Biochemist: How does an antibody grip a site that mixes greasy side chains with charged ones that are costly to pull out of water? The target is a putative quinol monooxygenase from Alphaproteobacteria.

Target sequence: MFAVTVTFQVDPSQITPFKAAMRINAQSTLTQEEGCRQFDVCTTPERPSEVFLYEIYDNEAAFKSHMTTSHFEAFGQATKGMVISKDVKLFSEVQR

Starting Fv: VH: EVQLQESGTELVKPGASVKISCKASGYNSLFDEAHWVKQRPEQGLEWIGYIYPALGKIKYNEKFKVKATLTADQSSSTAYMQLNSLTSEDSAVYFCKRDSDFRVNYDYWGQGTTLTVSS VL: DIELTQSPSSLSASLGGKVTITCKASQDIDGELGWYQHKPGKGPRLLIHYASILQPGIPSRFRGSGSGRDYSFSISNLEGGDIATYYCLQDYSDYTFGGGTKLEIK

Co-folded model of the target and the binder:
């Protein structure tokens, strides 16, 4: 298994449309990518403009494939200018 | 500490080829785009092209697609640019630049490689 | 290819002053324009991305604005450390740099 975490800091004035775009991206990833095992979108009221992703793929190759999908590209286009910062971490070892 | 270490200054003759390198260290560079930029005195900065090894993508500025060949070695985190059929017009400072899908404004630059083509 | 026309090509200003640099694209680039500082012997340094968003650690006296084809960049309260050449870059389609603006401070 191959895990990916993403932390977005989003422009507060654009958090609602960002979350809407993210919901579509998460749903498309889970339904269209056989290699995606889990895609969680996490938020908390204490940090209303922060969005955290926890993603699990079969392997690194499945994550590379995710990055070539049309819904990944569409999410990037739809959210341009909304994101203040983004931090991605990759984990090659996952124990459950 | 993040570093992009470029190859050193090169002095070469017209008609030769040169291969310059850009090694990334101090971070996970697996999903970097490696871009190359030319700077000549009085002419500013020109984009040459990029290579994205993890996704198997390469793109050239049309002006440079015969002049330059981009390659990479992911195991050593090193990107390469070969410049062919050198002329005095190729005398410049060449920068490598790393971009990433993983950070907004992810932007690392090497110090530059000075290439001098003279007879 | 998208062209960027950067003006002026050179500037001279006083310490504590303000300068403004403009960059005009040959087509709409939807705010996908960055501003770079370049000093001799160093790689370029990104100051502003997506027309107006400051990079972490960059002072607010650096400012960018614009949309469509027309973009501007300003430096207020000029310091000696601001002596550099400044470039705009579009990344809407491939990369194109503006011609650069050399800033001198007297």
């Amino acid at each position: 298994m191959f895990a990916v975490t993403v932390t977005f800091q989003v422009d507060p004035s654009q958090i609602t449309p960002f979350k809407a775009a993210m919901r579509i991206n998460a749903q498309s990833t889970l339904t269209q990518e056989e290699g995606c095992r889990q895609f969680d979108v996490c938020t908390t009221p204490e940090r209303p403009s922060e969005v955290f992703l926890y993603e699990i793929y079969d392997n690194e190759a499945a994550f590379k494939s995710h990055m070539t999908t049309s819904h990944f590209e569409a999410f990037g286009q739809a959210t341009k200018g909304m994101v203040i910062s983004k931090d991605v971490k990759l984990f090659s070892e996952v124990q459950r | 500490e993040v570093q992009l270490q470029e190859s050193g200054t090169e002095l070469v003759k017209p008609g030769a080829s040169v291969k310059i390198s850009c090694k990334a260290s101090g971070y996970n560079s697996l999903f970097d785009e490696a871009h190359w930029v030319k700077q000549r005195p009085e002419q500013g900065l020109e984009w040459i092209g990029y290579i994205y090894p993890a996704l198997g993508k390469i793109k050239y500025n049309e002006k440079f697609k015969v002049k330059a060949t981009l390659t990479a070695d992911q195991s050593s985190s090193t990107a390469y640019m070969q410049l062919n059929s050198l002329t005095s017009e190729d005398s410049a400072v060449y920068f490598c630049k790393r971009d990433s899908d993983f950070r907004v404004n992810y932007d690392y630059w090497g110090q530059g490689t000075t290439l001098t083509v003279s007879s | 290819d998208i062209e960027l026309t950067q003006s002026p090509s050179s500037l001279s200003a006083s310490l504590g002053g303000k300068v403004t640099i403009t960059c005009k694209a040959s087509q709409d680039i939807d705010g996908e324009l960055g501003w770079y500082q370049h000093k001799p012997g160093k790689g370029p340094r990104l100051l502003i991305h997506y027309a107006s968003i400051l990079q972490p650690g960059i002072p607010s006296r650096f400012r960018g604005s614009g949309s469509g084809r027309d973009y501007s960049f300003s430096i207020s309260n000029l310091e000696g450390g601001d002596i550099a050449t400044y470039y705009c870059l579009q990344d809407y389609s491939d990369y194109t740099f503006g011609g650069g603006t050399k800033l001198e401070i007297k």

Structural biologist: Every structure and binding outcome here is computed, not measured. Numbering is sequential along each chain; H: and L: mark the heavy and light chains, and target residues have no prefix.

Initially, H:Phe31 in CDR-H1 and H:Phe102 in CDR-H3 share a hydrophobic patch formed by helical Phe63 and Met67 and strand residue Leu90. Salt bridges join H:Arg103 to Asp87 and, from CDR-L1, L:Glu32 to Lys80.

Biochemist: What happens with H:F102L and L:E32I?

Structural biologist: Predicted affinity decreases. Leucine keeps Val88 and adds a backbone hydrogen bond there, but loses the ring's contacts with Phe63, Met67 and Leu90. Isoleucine touches Lys80 without pairing its charge. Either loss could matter.

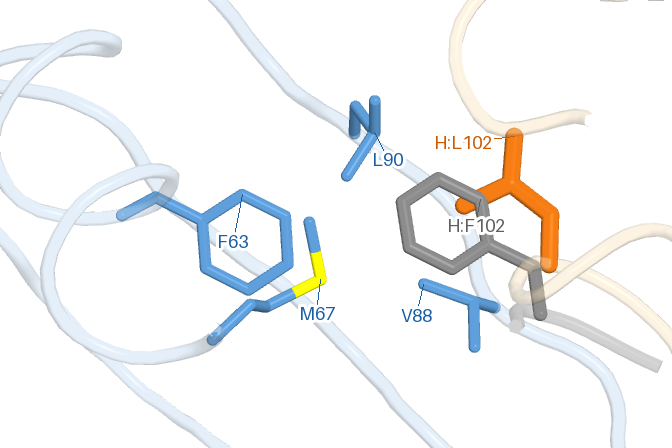
H:F102L beside Phe63, Met67, Val88 and Leu90, with the old side chain gray, the new one orange and target residues blue. Throughout, dashed lines are the polar contacts of just the one model drawn; only those that persist from model to model count as bonds in the text.

Biochemist: And H:Y52S, in CDR-H2, with H:R103S?

Structural biologist: Predicted binding is weaker. The short serines give up a glancing contact with Met67 and the Asp87 salt bridge, while H:Phe102 loses Leu90.

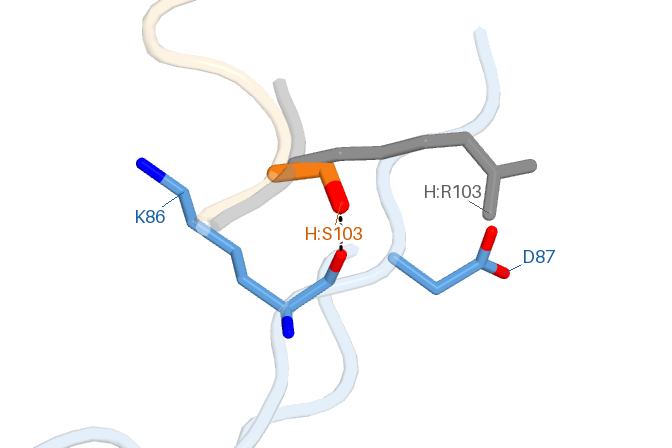
H:R103S near Lys86 and Asp87.

Biochemist: What about H:F31W, H:F102I, H:R103Y and L:E32D?

Structural biologist: Predicted affinity is lower. Tryptophan additionally reaches Glu60 and aspartate still pairs with Lys80, but isoleucine misses Met67 and Leu90, and tyrosine cannot replace the Asp87 salt bridge.

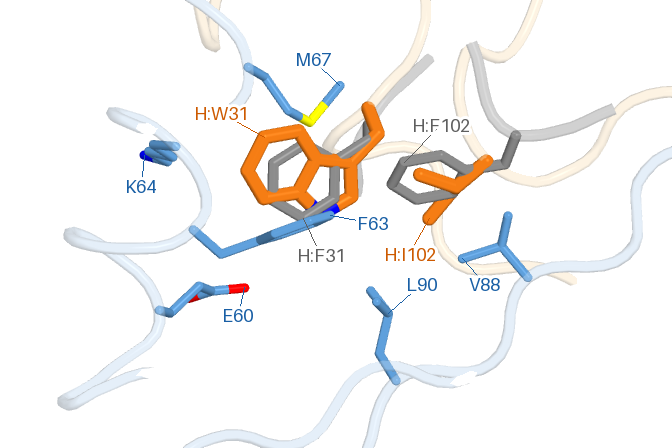
H:F31W and H:F102I among Glu60, Phe63, Met67, Val88 and Leu90.

Biochemist: How about H:F31Y with H:Y106K, in CDR-H3?

Structural biologist: Predicted affinity increases, making this the running best. H:Tyr31 preserves the ring's packing while its hydroxyl hydrogen-bonds to Glu60. That plausibly helps, although H:Lys106, with no stable contact, could contribute indirectly. The Asp87 salt bridge disappears.

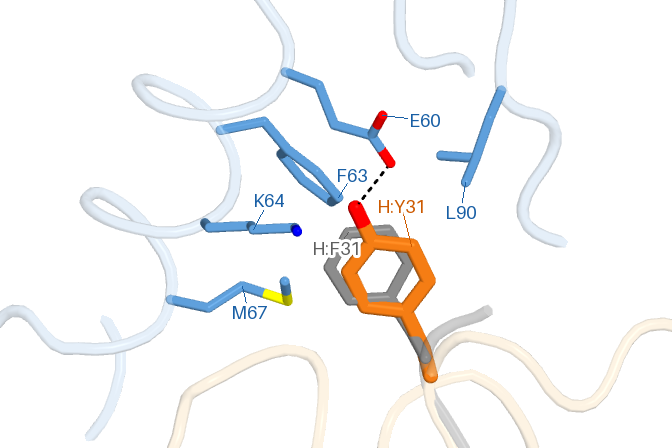
H:F31Y with Glu60, Phe63, Lys64, Met67 and Leu90.

Biochemist: From there, H:L55Q in CDR-H2 with L:E32S?

Structural biologist: The pair is expected to reduce affinity. Leucine's packing along Lys64, Met67 and Thr68 gives way to a hydrogen bond with the Lys64 backbone, and the Lys80 salt bridge becomes a hydrogen bond. These neutral polar groups apparently fail to compensate.

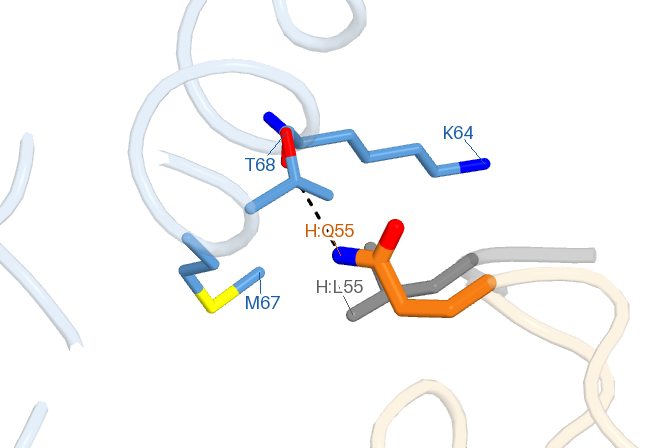
H:L55Q beside Lys64, Met67 and Thr68.

Biochemist: What does H:L30E do in CDR-H1?

Structural biologist: Predicted binding is stronger, and this variant becomes the running best. The contacts don't explain why: leucine only grazes Glu60, and glutamate puts a like charge beside it.

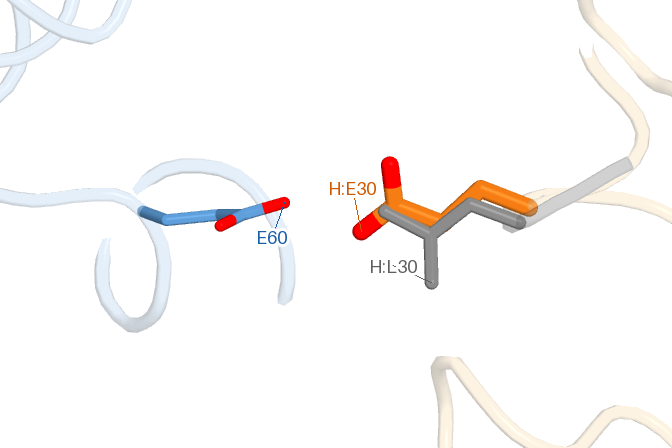
H:L30E near Glu60.

Biochemist: And H:D101F with H:R103S, both in CDR-H3?

Structural biologist: Predicted affinity decreases sharply. Phenylalanine reaches Phe63, Met67 and Val88, but the backbone hydrogen bond to Lys86 goes, and H:Val104 leaves Val83. The new packing may come at the strand's expense.

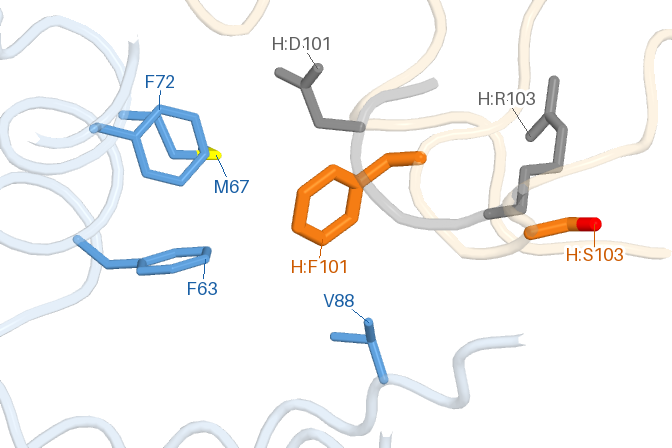
H:D101F and H:R103S with Phe63, Met67, Phe72 and Val88.

Biochemist: What about H:F102L with L:I53Y, in CDR-L2?

Structural biologist: Predicted affinity is lower. Where isoleucine rests against Gly81, tyrosine hydrogen-bonds to that backbone and Asp11, and touches Ile84. Leucine, however, retains only Val88, a loss that may outweigh those gains.

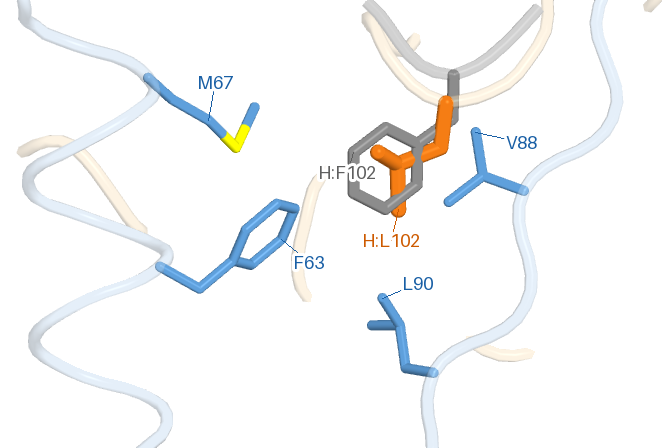
H:F102L against Phe63, Met67, Val88 and Leu90.

Biochemist: And H:R103S alone?

Structural biologist: Predicted affinity is essentially unchanged, so arginine stays. It already lacks a stable contact in the running best, and serine merely brushes Lys86.

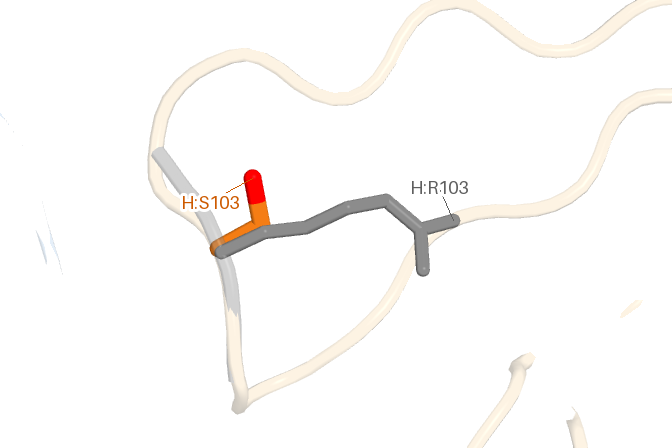
H:R103S, with no target residue close enough to draw.

Biochemist: How do H:E30L, H:Y31V, H:E33A and H:K106Y fare?

Structural biologist: Predicted binding is far weaker. No reliable pose emerges, so contacts cannot explain it. The variant undoes two retained changes and strips CDR-H1 of a well-packed ring and another acid.

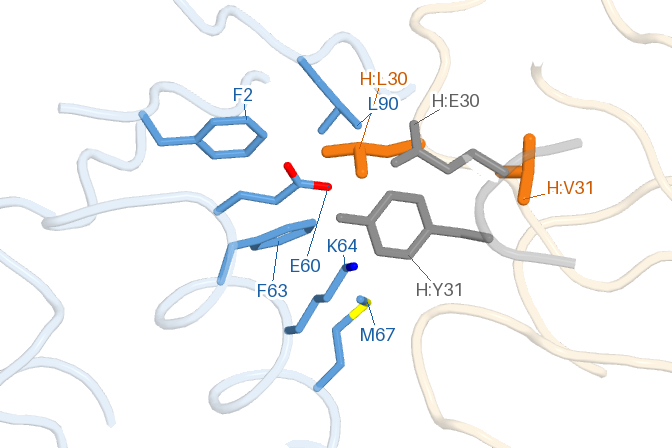
H:Y31V and H:E30L with Glu60, Phe63, Lys64, Met67 and Leu90.

Biochemist: What if H:D101F accompanies L:D30G, in CDR-L1?

Structural biologist: Predicted affinity holds about level, and neither change is kept. The pose shifts: H:Phe101 takes over Phe63 and Met67 from H:Phe102, while L:Gly30 grazes Gly81. New backbone hydrogen bonds, H:Phe102 to Val88 and H:Val104 to Lys86, may offset the one H:Asp101 supplied.

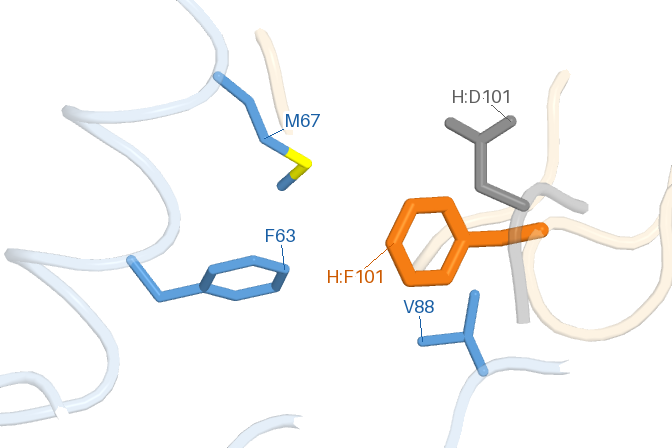
H:D101F near Phe63, Met67 and Val88, with the old binder laid onto the new pose.

Biochemist: And H:L55P with H:F102L?

Structural biologist: Together they are expected to reduce affinity greatly. Proline only skims Met67 and Thr68, and H:Leu102 loses Phe63 and Met67. New salt bridges and backbone hydrogen bonds seem unable to replace that helix packing.

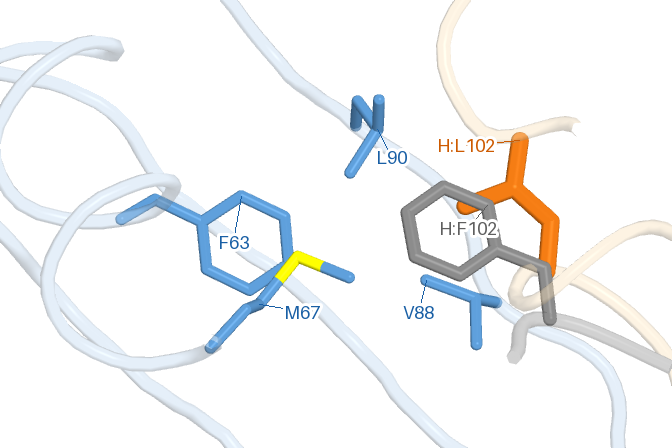
H:F102L facing Phe63, Met67, Val88 and Leu90.

Biochemist: What about H:E30D, H:Y52N, H:D101G and, in CDR-L2, L:Y50F?

Structural biologist: Predicted affinity is much lower, though contacts change little. H:Gly101 keeps the Lys86 hydrogen bond, L:Phe50 still lies against Lys80 and Gly81, and H:Phe102 loses Met67. Glycine might loosen the loop, but that is conjecture.

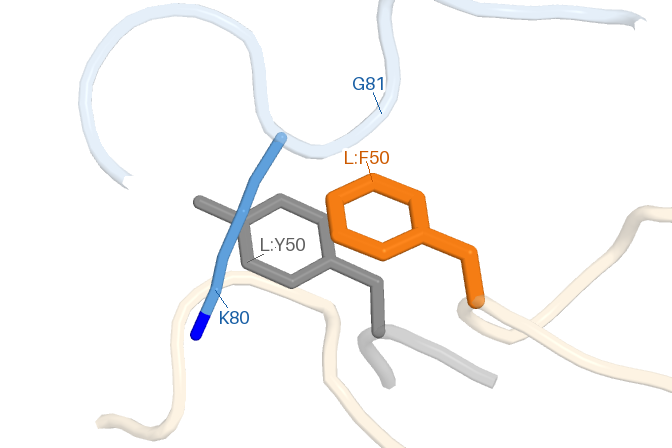
L:Y50F beside Lys80 and Gly81.

Biochemist: And H:D101L by itself?

Structural biologist: Predicted affinity decreases, even though leucine keeps the backbone hydrogen bond to Lys86 and adds contact with Phe72. Perhaps aspartate's charge suits the neighbourhood of that lysine.

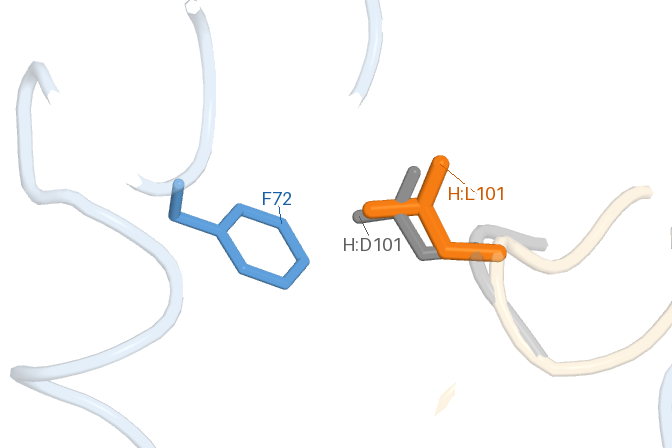
H:D101L near Phe72.

Biochemist: How about H:S29F, H:Y52F, H:F102L and L:D30E?

Structural biologist: Predicted binding is much weaker. H:Phe52 settles against Met67, but H:Leu102 leaves the hydrophobic patch and H:Asp101 loses its Lys86 hydrogen bond, suggesting a dislodged CDR-H3. Neither H:Phe29 nor L:Glu30 makes a lasting contact.

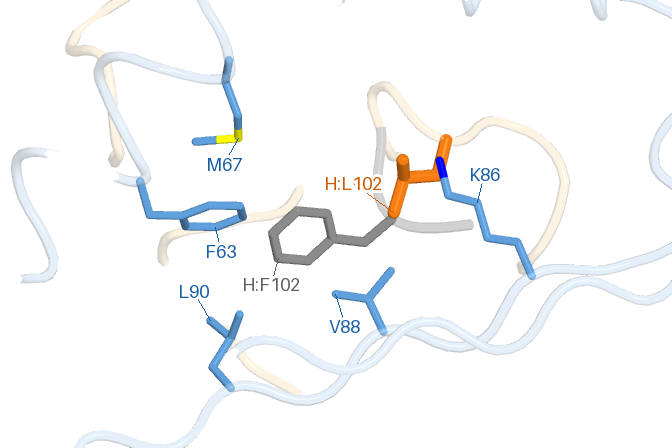
H:F102L with Phe63, Met67, Lys86, Val88 and Leu90.

Biochemist: And H:Y52S, H:A54P, H:D101V and H:F102I?

Structural biologist: Predicted affinity decreases steeply. Valine gains Phe72, but isoleucine holds only Val88, and H:Val104 loses Val83 and Ser85. In CDR-H2, serine and proline offer almost no contact, so lost packing is a plausible cause.

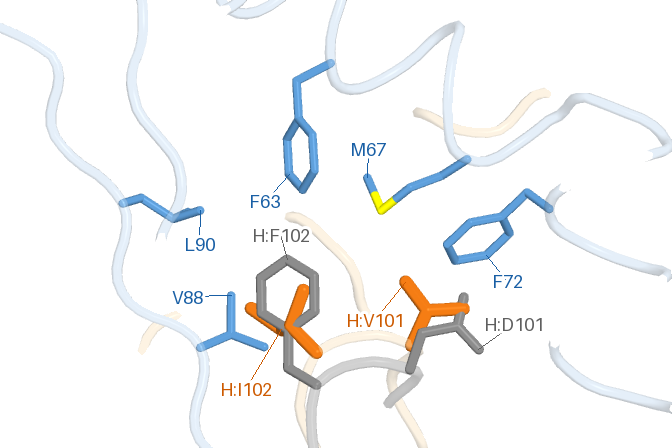
H:F102I and H:D101V among Phe63, Met67, Phe72, Val88 and Leu90.

Biochemist: What about H:F102L, H:V104G, L:D30G and, in CDR-L3, L:D91T?

Structural biologist: Predicted affinity is higher, and all four are kept. In a shifted pose, H:Leu102 holds Val88 and Leu90, while H:Gly104 gives up valine's strand packing. H:Asp101 trades its backbone hydrogen bond to Lys86 for a salt bridge, H:Glu30 pairs with Lys64, and L:Glu32 releases Lys80. L:Gly30 and L:Thr91 make little or no contact. Smaller side chains may let the antibody reseat, but no single change can take the credit.

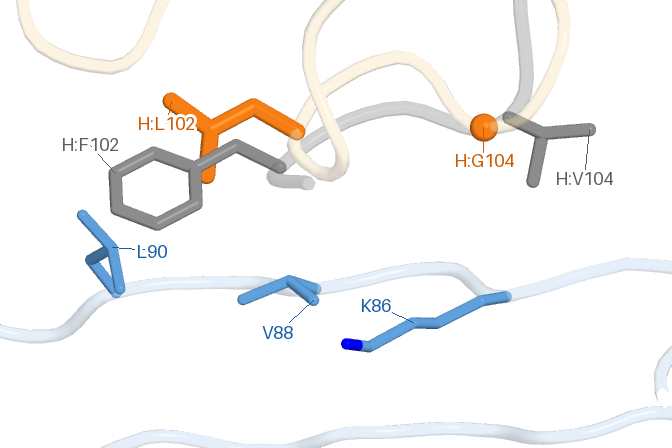
H:F102L and H:V104G near Lys86, Val88 and Leu90, with the old binder laid onto the new pose.

Biochemist: Which design is best overall?

Structural biologist: That variant, with predicted binding far stronger than the starting antibody's. It carries H:L30E, H:F31Y, H:F102L, H:V104G, H:Y106K, L:D30G and L:D91T.

Final Fv: VH: EVQLQESGTELVKPGASVKISCKASGYNSEYDEAHWVKQRPEQGLEWIGYIYPALGKIKYNEKFKVKATLTADQSSSTAYMQLNSLTSEDSAVYFCKRDSDLRGNKDYWGQGTTLTVSS VL: DIELTQSPSSLSASLGGKVTITCKASQDIGGELGWYQHKPGKGPRLLIHYASILQPGIPSRFRGSGSGRDYSFSISNLEGGDIATYYCLQTYSDYTFGGGTKLEIK

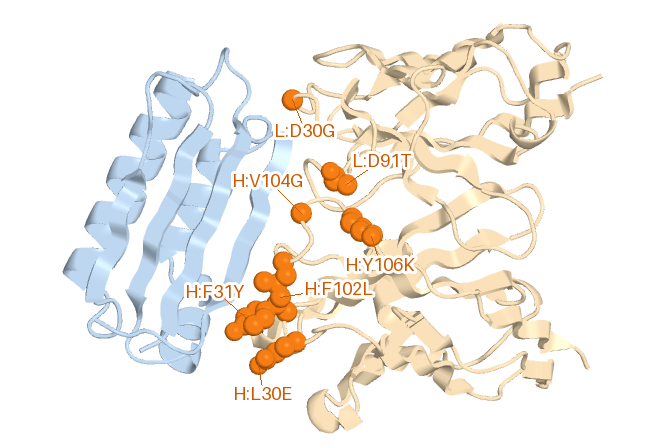
The final complex, with the target pale blue, the binder pale orange and side chains that differ from the start as orange spheres.

Biochemist: So what does this target want from a binder?

Structural biologist: On the helix, the predictions favor an aromatic ring with a hydroxyl for Glu60, as in H:Tyr31, alongside hydrophobic H:Leu55 and acidic H:Glu30 near Lys64. On the strand, they favor H:Asp101 pairing with Lys86 and bonding to the Val88 backbone, plus a hydrophobic side chain at H:102 over Val88 and Leu90. In the final pose, L:Glu32, L:Tyr50, L:Tyr92 and framework L:His49 hold the stretch from Lys80 to Ile84 through hydrogen bonds and packing.

Variants with glutamine or proline at H:55 lose predicted affinity, though neither change appears alone, and hydrophobic replacements at H:101 bring no gain. The predictions also discourage shrinking H:Phe102, except in the combination that reseats the antibody. Extra hydrogen bonds or salt bridges generally do not make up for lost packing.